# Fitting an antibody to a cysteinyl-tRNA synthetase related protein

How does an antibody grip a surface where charged side chains, aromatic rings and bare loop backbone lie side by side? Covering nonpolar atoms is generally favorable, but burying polar ones costs them their water and calls for well-placed partners. This site on a cysteinyl-tRNA synthetase related protein from Hydrogenibacillus poses that problem.

Target sequence: MHYRHIGDRFDIESYKYDGKLHRRWSGNLLLADGRRIICGNDRVAVTEADGTTWTTREPAICFFDRREWFNVIAMLREDGVHFYCNISTPAEWRRGTLTYVDLDLDVRVTPDGEVEVLDKEEFRVNRERYAYPLKVVTQARRALGRLLRLIQARRPPFDPDVVHRYHARFVRLVGS

Starting antibody variable domains: VH: EVQLVESGGGLIQPGGSLRLSCAASGLTSGPLNMHWVRQAPGKGLEWVSVLRPFDDKNYADSVKGRFTISRNNSKNTLYLQMNSLRAEDTAIYYCARAEPFSEFSWGQGTLVTVSS VL: DIQMTQSPSSVSASVGDRVTITCRASQGINNELAWYQQKPGKAPQLLIYAASRLASGVPPRFSGSGSGTDFTLTITSLQPEDFASYYCQQDYRSPSLTFGGGTKVEIK

Here is the predicted structure of the unmutated complex.
């Protein structure tokens, strides 16, 4: 995992628990330490589970962690920073791609600080459909609780100043 | 391309043991949800076992307690330890790997014959 | 466990014929059904996924339909290379892969 340099582009792939692709996109590396993987992107292709593609229309800073069971996508929009958080397995490098398993639950945070937990019904259905083992269910629930506490306390990455600093770094790396 | 190569099949007496291997090369990214599927001579496909993330192992009722699935991540190799073999375990054993977009990569199989 | 009932078990057909194979699931599986082709001595190959979507490189004479519990594979004009065994497989519930009993398409 030491072959990555700041600025390198890499693919990011999420999977459902049955091993099928959920979403593919990309980012440029902004930070990698023994735990955190932070990247930026703007106007990147996104491939959905059914193979259809679309292009993002706004800058984003993506916060991945090799031990936490969530990741955070900070989207920089005209009205401020919006956070989209996925409950997931910890991120792993696999043959140059950053990979995680999506566990259905999502949390959205508006610039005003309003918090919405999404897809609780999807989690309930997929727990049965994919037969999530108890240890996966336990980690997902624990991760949701921790994520909500970080949001409430406005701890990184939920500090907009942190997001803007990483975005400035991204612009310097890919701008001329 | 992804290639899966099974090995370890052969002739064994009832009650004996064999260990099958599935070596993977050319793997893409993603979780290694890997299956064993068997096909008795002249018969259809029968699911045997799967290994999923976090060492989550599942087995068909017909082999539960006798077969053990495992892997060695450093060698990109899936194993099936088959104990207490019976005549009805005679089959070609395939490994199959889940792929994006609902596809599986399949090996060419290894023959296991259980006969006195 | 979900059981997959496939019929017919075999069919004799000539080049150019229309062949229809059916598959019934013991409970609803939405559209999460795949069809595989297996030629003698070869591993199965995916034809159809999500009940009706053709896998890459599969000729348009193959089509799939259905949802819920009842599914159909149709070959509209049988070709010499289509003489093979065909299997449905449910893709809805993990962890197992559940296959239908198979349909052997033979030359008349």
């Amino acid at each position: 995992m030491h072959y990555r340099h700041i600025g390198d582009r890499f693919d990011i792939e999420s999977y459902k628990y049955d091993g099928k692709l959920h979403r593919r996109w990309s980012g440029n590396l902004l930070l990698a330490d023994g735990r955190r993987i932070i990247c930026g992107n703007d106007r990147v292709a996104v491939t959905e589970a059914d193979g259809t593609t679309w292009t993002t229309r706004e800058p984003a800073i993506c916060f991945f962690d090799r031990r936490e069971w969530f990741n955070v996508i900070a989207m920089l929009r005209e009205d401020g920073v919006h956070f989209y958080c996925n409950i997931s397995t910890p991120a792993e490098w696999r043959r140059g791609t950053l990979t995680y398993v999506d566990l259905d639950l999502d949390v959205r945070v508006t610039p005003d600080g309003e918090v919405e937990v999404l897809d609780k019904e999807e989690f309930r259905v997929n727990r049965e459909r994919y037969a999530y083992p108890l240890k996966v269910v336990t980690q997902a629930r624990r991760a949701l609780g921790r994520l909500l506490r970080l949001i409430q306390a406005r701890r990184p990455p939920f500090d907009p100043d942190v997001v803007h600093r990483y975005h400035a770094r991204f612009v310097r790396l890919v701008g001329s | 391309e992804v290639q899966l190569v099974e090995s370890g099949g052969g002739l064994i007496q009832p009650g004996g043991s064999l260990r099958l291997s599935c070596a993977a090369s050319g793997l893409t990214s993603g979780p290694l949800n890997m299956h064993w599927v068997r096909q008795a001579p002249g018969k259809g496909l029968e699911w045997v076992s799967v290994l999923r993330p976090f060492d989550d192992k599942n087995y068909a009722d017909s082999v539960k307690g006798r077969f053990t699935i495992s892997r060695n991540n450093s060698k990109n190799t899936l194993y099936l330890q088959m104990n207490s073999l019976r005549a009805e375990d005679t089959a070609i054993y395939y490994c199959a790997r889940a792929e994006p977009f609902s596809e599986f990569s399949w090996g060419q199989g290894t023959l296991v014959t259980v006969s006195s | 466990d979900i059981q997959m009932t496939q019929s017919p078990s075999s069919v004799s057909a000539s080049v150019g014929d229309r062949v229809t194979i059916t598959c019934r699931a013991s409970q609803g599986i939405n559209n999460e059904l795949a069809w595989y082709q297996q030629k003698p001595g070869k591993a199965p190959q995916l034809l159809i996924y999500a009940a009706s979507r053709l896998a890459s490189g599969v000729p348009p004479r193959f089509s799939g339909s259905g949802s819920g519990t009842d599914f159909t594979l149709t070959i509209t004009s049988l070709q010499p290379e289509d003489f093979a065994s065909y299997y449905c497989q449910q893709d809805y519930r993990s962890p197992s892969l559940t296959f239908g009993g198979g349909t052997k398409v033979e030359i008349k």

All structures and binding effects here are computed, and only experiments could confirm them. Antibody residues are marked heavy or light, and unmarked residues belong to the target. Numbering runs sequentially along each chain and follows no antibody convention.

## Round 1: heavy R52M

In CDR-H2, heavy R52 lies against Y17 and hydrogen-bonds to the backbone of Y130 and A131. What happens when methionine takes its place?

Result: The variant is predicted to bind far worse. It cannot be placed reliably on the target, so its contacts are unknown. Methionine cannot donate arginine's side-chain hydrogen bonds, which may matter greatly in this particular interface. The starting antibody remains the working design.

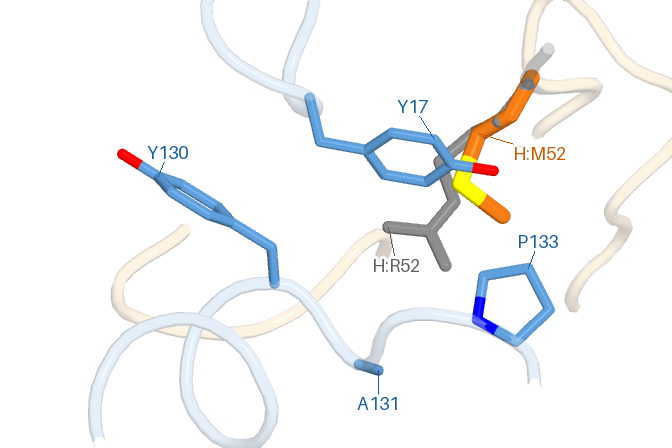
Heavy R52M is overlaid on the earlier pose, with the old side chain gray, the new one orange, and target Y17, Y130, A131 and P133 blue. Each close-up shows one of several predicted models, with close polar atoms joined by dashes; the text counts only contacts that most of the models share.

## Round 2: heavy N33V

Heavy N33, in CDR-H1, hydrogen-bonds to the backbone of Y17 and D18 and rests against D18 and G19. How does nonpolar valine compare?

Result: The change is predicted to be beneficial and enters the working design. Valine gives up the hydrogen bonds but still covers D18 and G19. Heavy P100 gains contact with Y15 and a backbone hydrogen bond to L21, while heavy D56 loses its bond to Y17 and heavy F101 leaves G51. A compact nonpolar group may let this target loop settle better against CDR-H3.

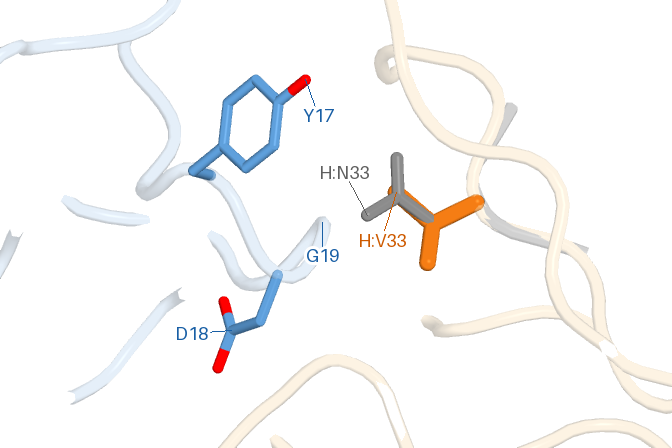
Heavy N33V is shown beside target Y17, D18 and G19.

## Round 3: heavy V33K

Heavy V33 now touches G19 and the acidic D18. What does a long, positively charged lysine do here?

Result: This variant is inferior by the score, so valine stays. Lysine touches D18 and hydrogen-bonds to its backbone, but forms no salt bridge and loses G19. As in round 2, close fit seems to matter more here than hydrogen bonding.

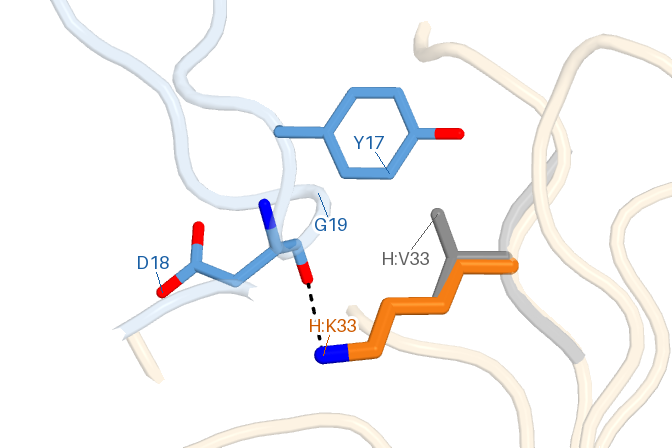
Heavy V33K appears with target Y17, D18 and G19.

## Round 4: heavy G30P and heavy P53L

The backbone of heavy G30, in CDR-H1, hydrogen-bonds to R94. Heavy P53, in CDR-H2, leans on Y17 and bonds to it through its own backbone. How do proline and leucine, respectively, fare?

Result: The pair is predicted to be neutral and is not kept. Both backbone bonds persist, the new proline touches R94, and leucine reaches V101. Heavy L32 gains contacts with Y15 and R94, but heavy S29 loses hydrogen bonds to E13 and T99. Gains and losses may roughly cancel.

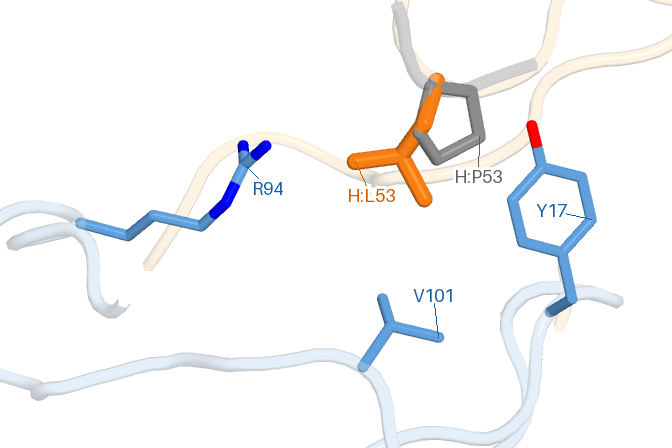
Heavy P53L is drawn with target Y17, R94 and V101.

## Round 5: heavy D56W and light S94Y

Heavy D56, in CDR-H2, sits against P133. Light S94, in CDR-L3, touches Y130 and shares a backbone hydrogen bond with R129. What if both become large aromatics?

Result: Predicted binding is much worse, and the working design stands. Tryptophan still meets P133, while tyrosine keeps the R129 bond but trades Y130 for A131. Heavy L27 loses R95, and light R53 loses its bond to the D50 backbone. The added bulk may shift the antibody, though neither change can be blamed alone.

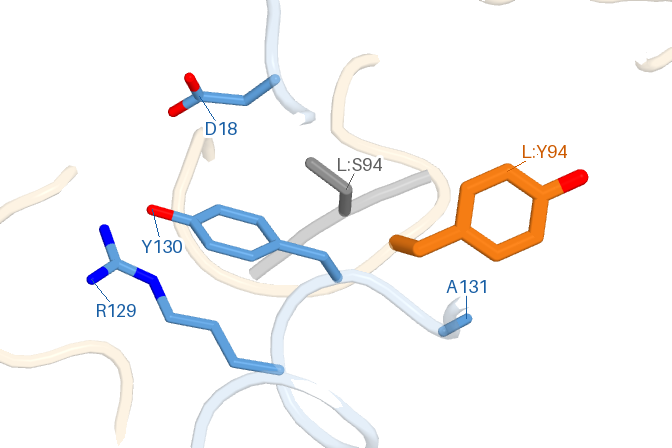
Light S94Y is shown near target D18, R129, Y130 and A131.

## Round 6: heavy G30S and heavy N58H

Heavy G30 offers R94 a backbone hydrogen bond, while heavy N58, in CDR-H2, makes no lasting target contact. What follows from serine and histidine at these positions?

Result: The pair is superior by the score, and both changes are carried forward. Serine keeps the R94 bond, and histidine finds no regular partner. Nearby, heavy L32 gains contact with Y15, R94 and T99, as heavy L27, S29 and P31 each give up a contact. CDR-H1 may have settled more favorably, but the credit cannot be divided between the changes.

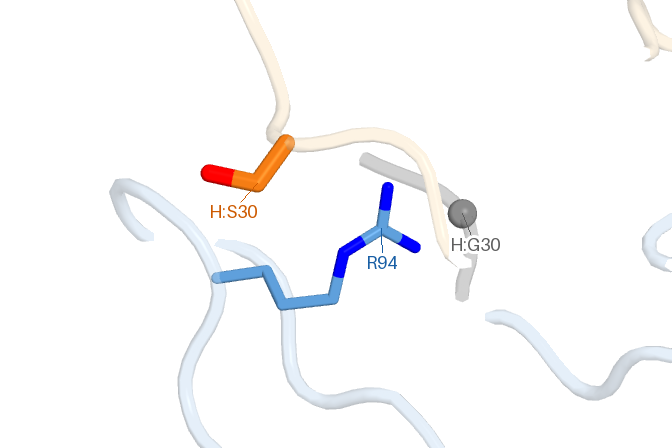
Heavy G30S is shown by target R94, with the earlier antibody overlaid on the new pose.

## Round 7: heavy D56S

Heavy D56 still rests on P133. How does a smaller, uncharged serine serve there?

Result: The change is predicted to be strongly deleterious, so aspartate remains. Serine only grazes Y17 and P133, and heavy F54 loses its backbone hydrogen bond to K135. Aspartate's shape or charge may help position CDR-H2.

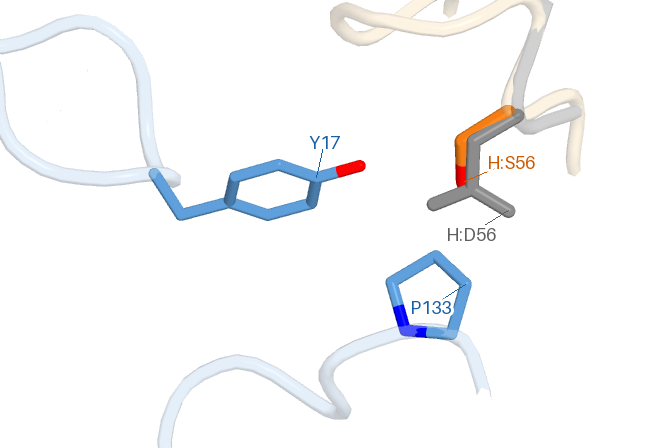
Heavy D56S appears beside target Y17 and P133.

## Round 8: heavy D56E and light Y92F

Heavy D56 contacts P133, and light Y92, in CDR-L3, lies along R129 and makes a backbone hydrogen bond to it. What comes of lengthening the acid and removing the tyrosine's hydroxyl?

Result: The variant is predicted to bind worse and is set aside. Both new residues keep the old contacts, yet heavy P53 and heavy F54 lose their backbone bonds to Y17 and K135, and heavy A98 leaves G19. The longer acid may disturb CDR-H2, although the light-chain change could also contribute.

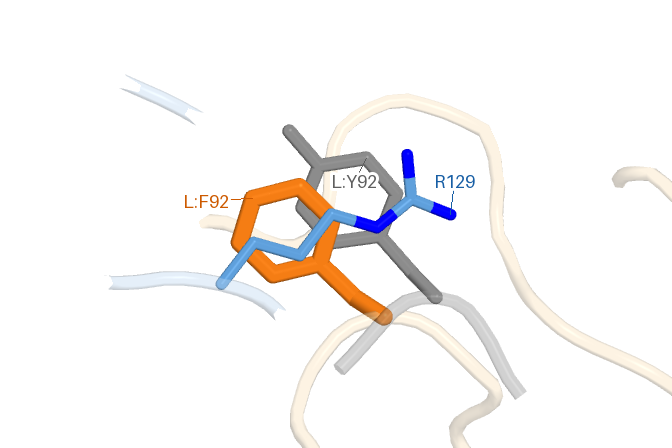
Light Y92F is drawn with target R129.

## Round 9: heavy F54L and heavy A98V

Heavy F54, in CDR-H2, contacts W69 and T89, and its backbone bonds to K135. Heavy A98, in CDR-H3, touches G19. What if the first shrinks to leucine while the second grows to valine?

Result: Together they are predicted to be beneficial, giving a new working design. Leucine retains only W69, valine spans G19 and K20, and heavy P53 gains V101. Fuller coverage of the target loop may outweigh the lost contacts, but neither change is tested alone.

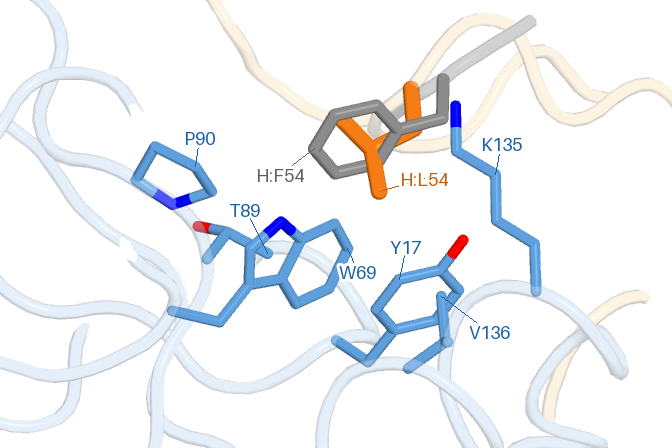
Heavy F54L is shown among target residues including W69, T89 and K135.

## Round 10: heavy S102G

Heavy S102, in CDR-H3, sits against K20. What is the effect of removing its side chain?

Result: The score is about level, and serine is retained. Glycine scarcely reaches K20, heavy P100 no longer nestles against L21, and light D91 loses its backbone bond to K20. These contacts apparently contribute little, or their loss is offset in some unseen way.

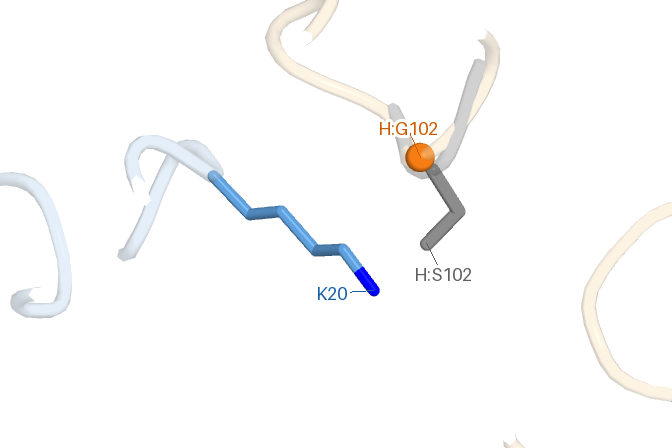
Heavy S102G appears next to target K20.

## Round 11: heavy S102G and light P95S

Heavy S102 touches K20, while light P95, in CDR-L3, only brushes A131. How does the same glycine fare when this proline also becomes serine?

Result: The combination is predicted to be neutral, leaving the working design unchanged. Both new residues make only faint contact, and the losses of round 10 recur. Light S94 gains D18 but loses its backbone bond to R129, perhaps because the loop loosens without proline.

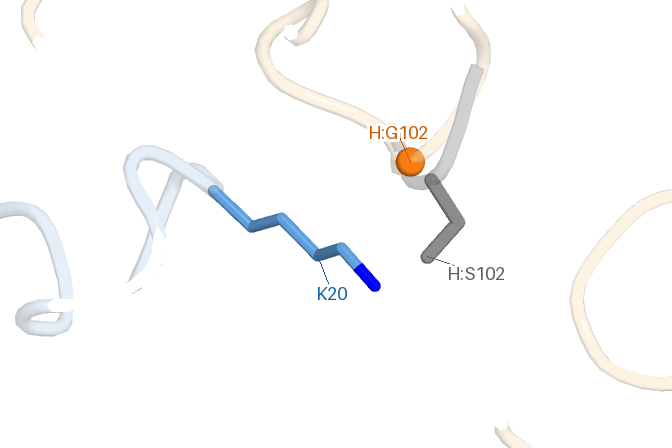
Heavy S102G is drawn beside target K20.

## Round 12: heavy R52M

Heavy R52 still contacts Y17 and bonds to the backbone of Y130 and A131. What does methionine do in the present working design?

Result: Predicted binding is about the same, and arginine stays. Methionine keeps the Y17 contact without the hydrogen bonds. The contrast with round 1 suggests that the changes adopted since then make the interface less dependent on those bonds. A substitution's effect can depend on the rest of the antibody.

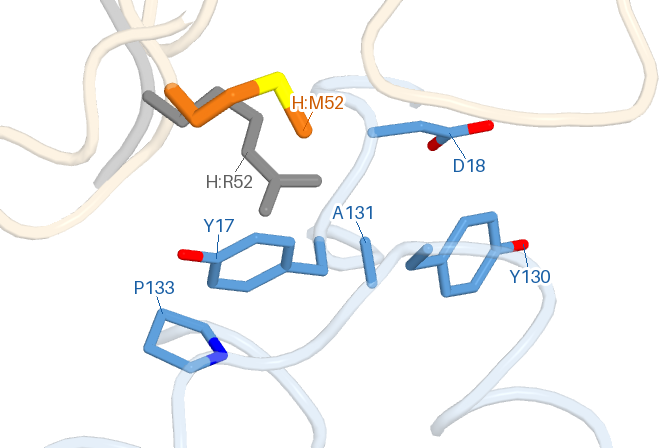
Heavy R52M is shown with target Y17, D18, Y130, A131 and P133.

## Round 13: heavy R52M and light S94A

Heavy R52 links Y17 with the Y130 and A131 backbone, and light S94 touches Y130 and bonds to R129. What if both lose their polar side chains?

Result: The variant is neither clearly superior nor inferior by the score, and is not adopted. Methionine rests on Y17, which heavy D56 now touches too. Alanine preserves the Y130 contact and the backbone bond to R129, so the serine hydroxyl seems dispensable.

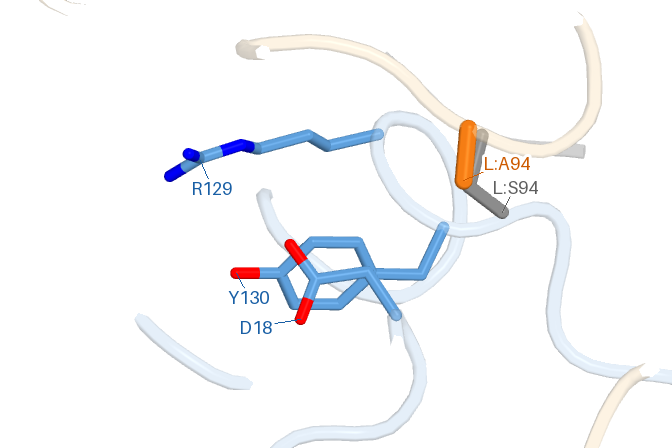
Light S94A appears with target D18, R129 and Y130.

## Round 14: heavy R52M and light P95S

Heavy R52 engages Y17, Y130 and A131, and light P95 skims A131. How does methionine combine with serine in place of that proline?

Result: The predicted effect is neutral, and the working design holds. Methionine meets Y17, serine lightly brushes Y130 and A131, and heavy L54 gains T89. Light D91 loses its backbone bond to K20, and light S94 loses its R129 bond and Y130 contact. The contacts do not explain why this costs so little.

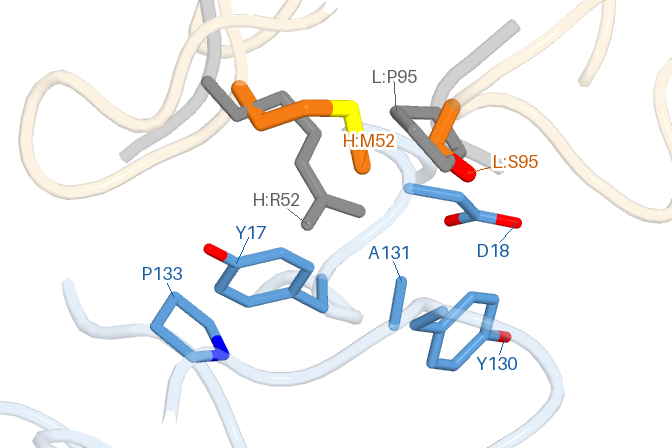
Heavy R52M and light P95S are shown near target Y17, D18, Y130, A131 and P133.

## What does this target want from a binder?

The best design comes from round 9 and carries heavy G30S, N33V, F54L, N58H and A98V. It is predicted to bind far better than the start, and its interface is modelled with confidence.

Final design: VH: EVQLVESGGGLIQPGGSLRLSCAASGLTSSPLVMHWVRQAPGKGLEWVSVLRPLDDKHYADSVKGRFTISRNNSKNTLYLQMNSLRAEDTAIYYCARVEPFSEFSWGQGTLVTVSS VL: DIQMTQSPSSVSASVGDRVTITCRASQGINNELAWYQQKPGKAPQLLIYAASRLASGVPPRFSGSGSGTDFTLTITSLQPEDFASYYCQQDYRSPSLTFGGGTKVEIK

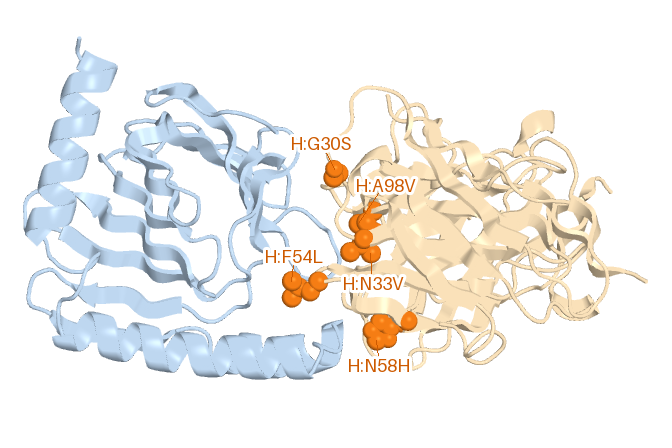
The whole complex shows the target in pale blue and the antibody in pale orange, with changed side chains as orange spheres.

The predictions favor compact nonpolar side chains over the target loop from D18 to K20: valine at heavy 33, and valine at heavy 98 adopted together with leucine at heavy 54, which faces W69. Around them, heavy L32 covers Y15 and R94, heavy P53 meets Y17 and V101, and heavy P100 and heavy F101 lie against L21.

At the basic patch, the modelled interface uses acids: light E32 forms salt bridges with K20 and R129, and light D91 with K20. Light Y92 and light S94 add backbone bonds to R129. Aspartate is favored at heavy 56, where it touches P133 and, in the final model, hydrogen-bonds to Y17. Arginine is the safer choice at heavy 52, since methionine is tolerated in the improved design but not in the starting one.

The predictions argue against lysine at heavy 33 and serine at heavy 56, and against the pairings of heavy D56W with light S94Y and heavy D56E with light Y92F. Overall, they favor a close nonpolar fit over the central loop, with the polar support around it left in place.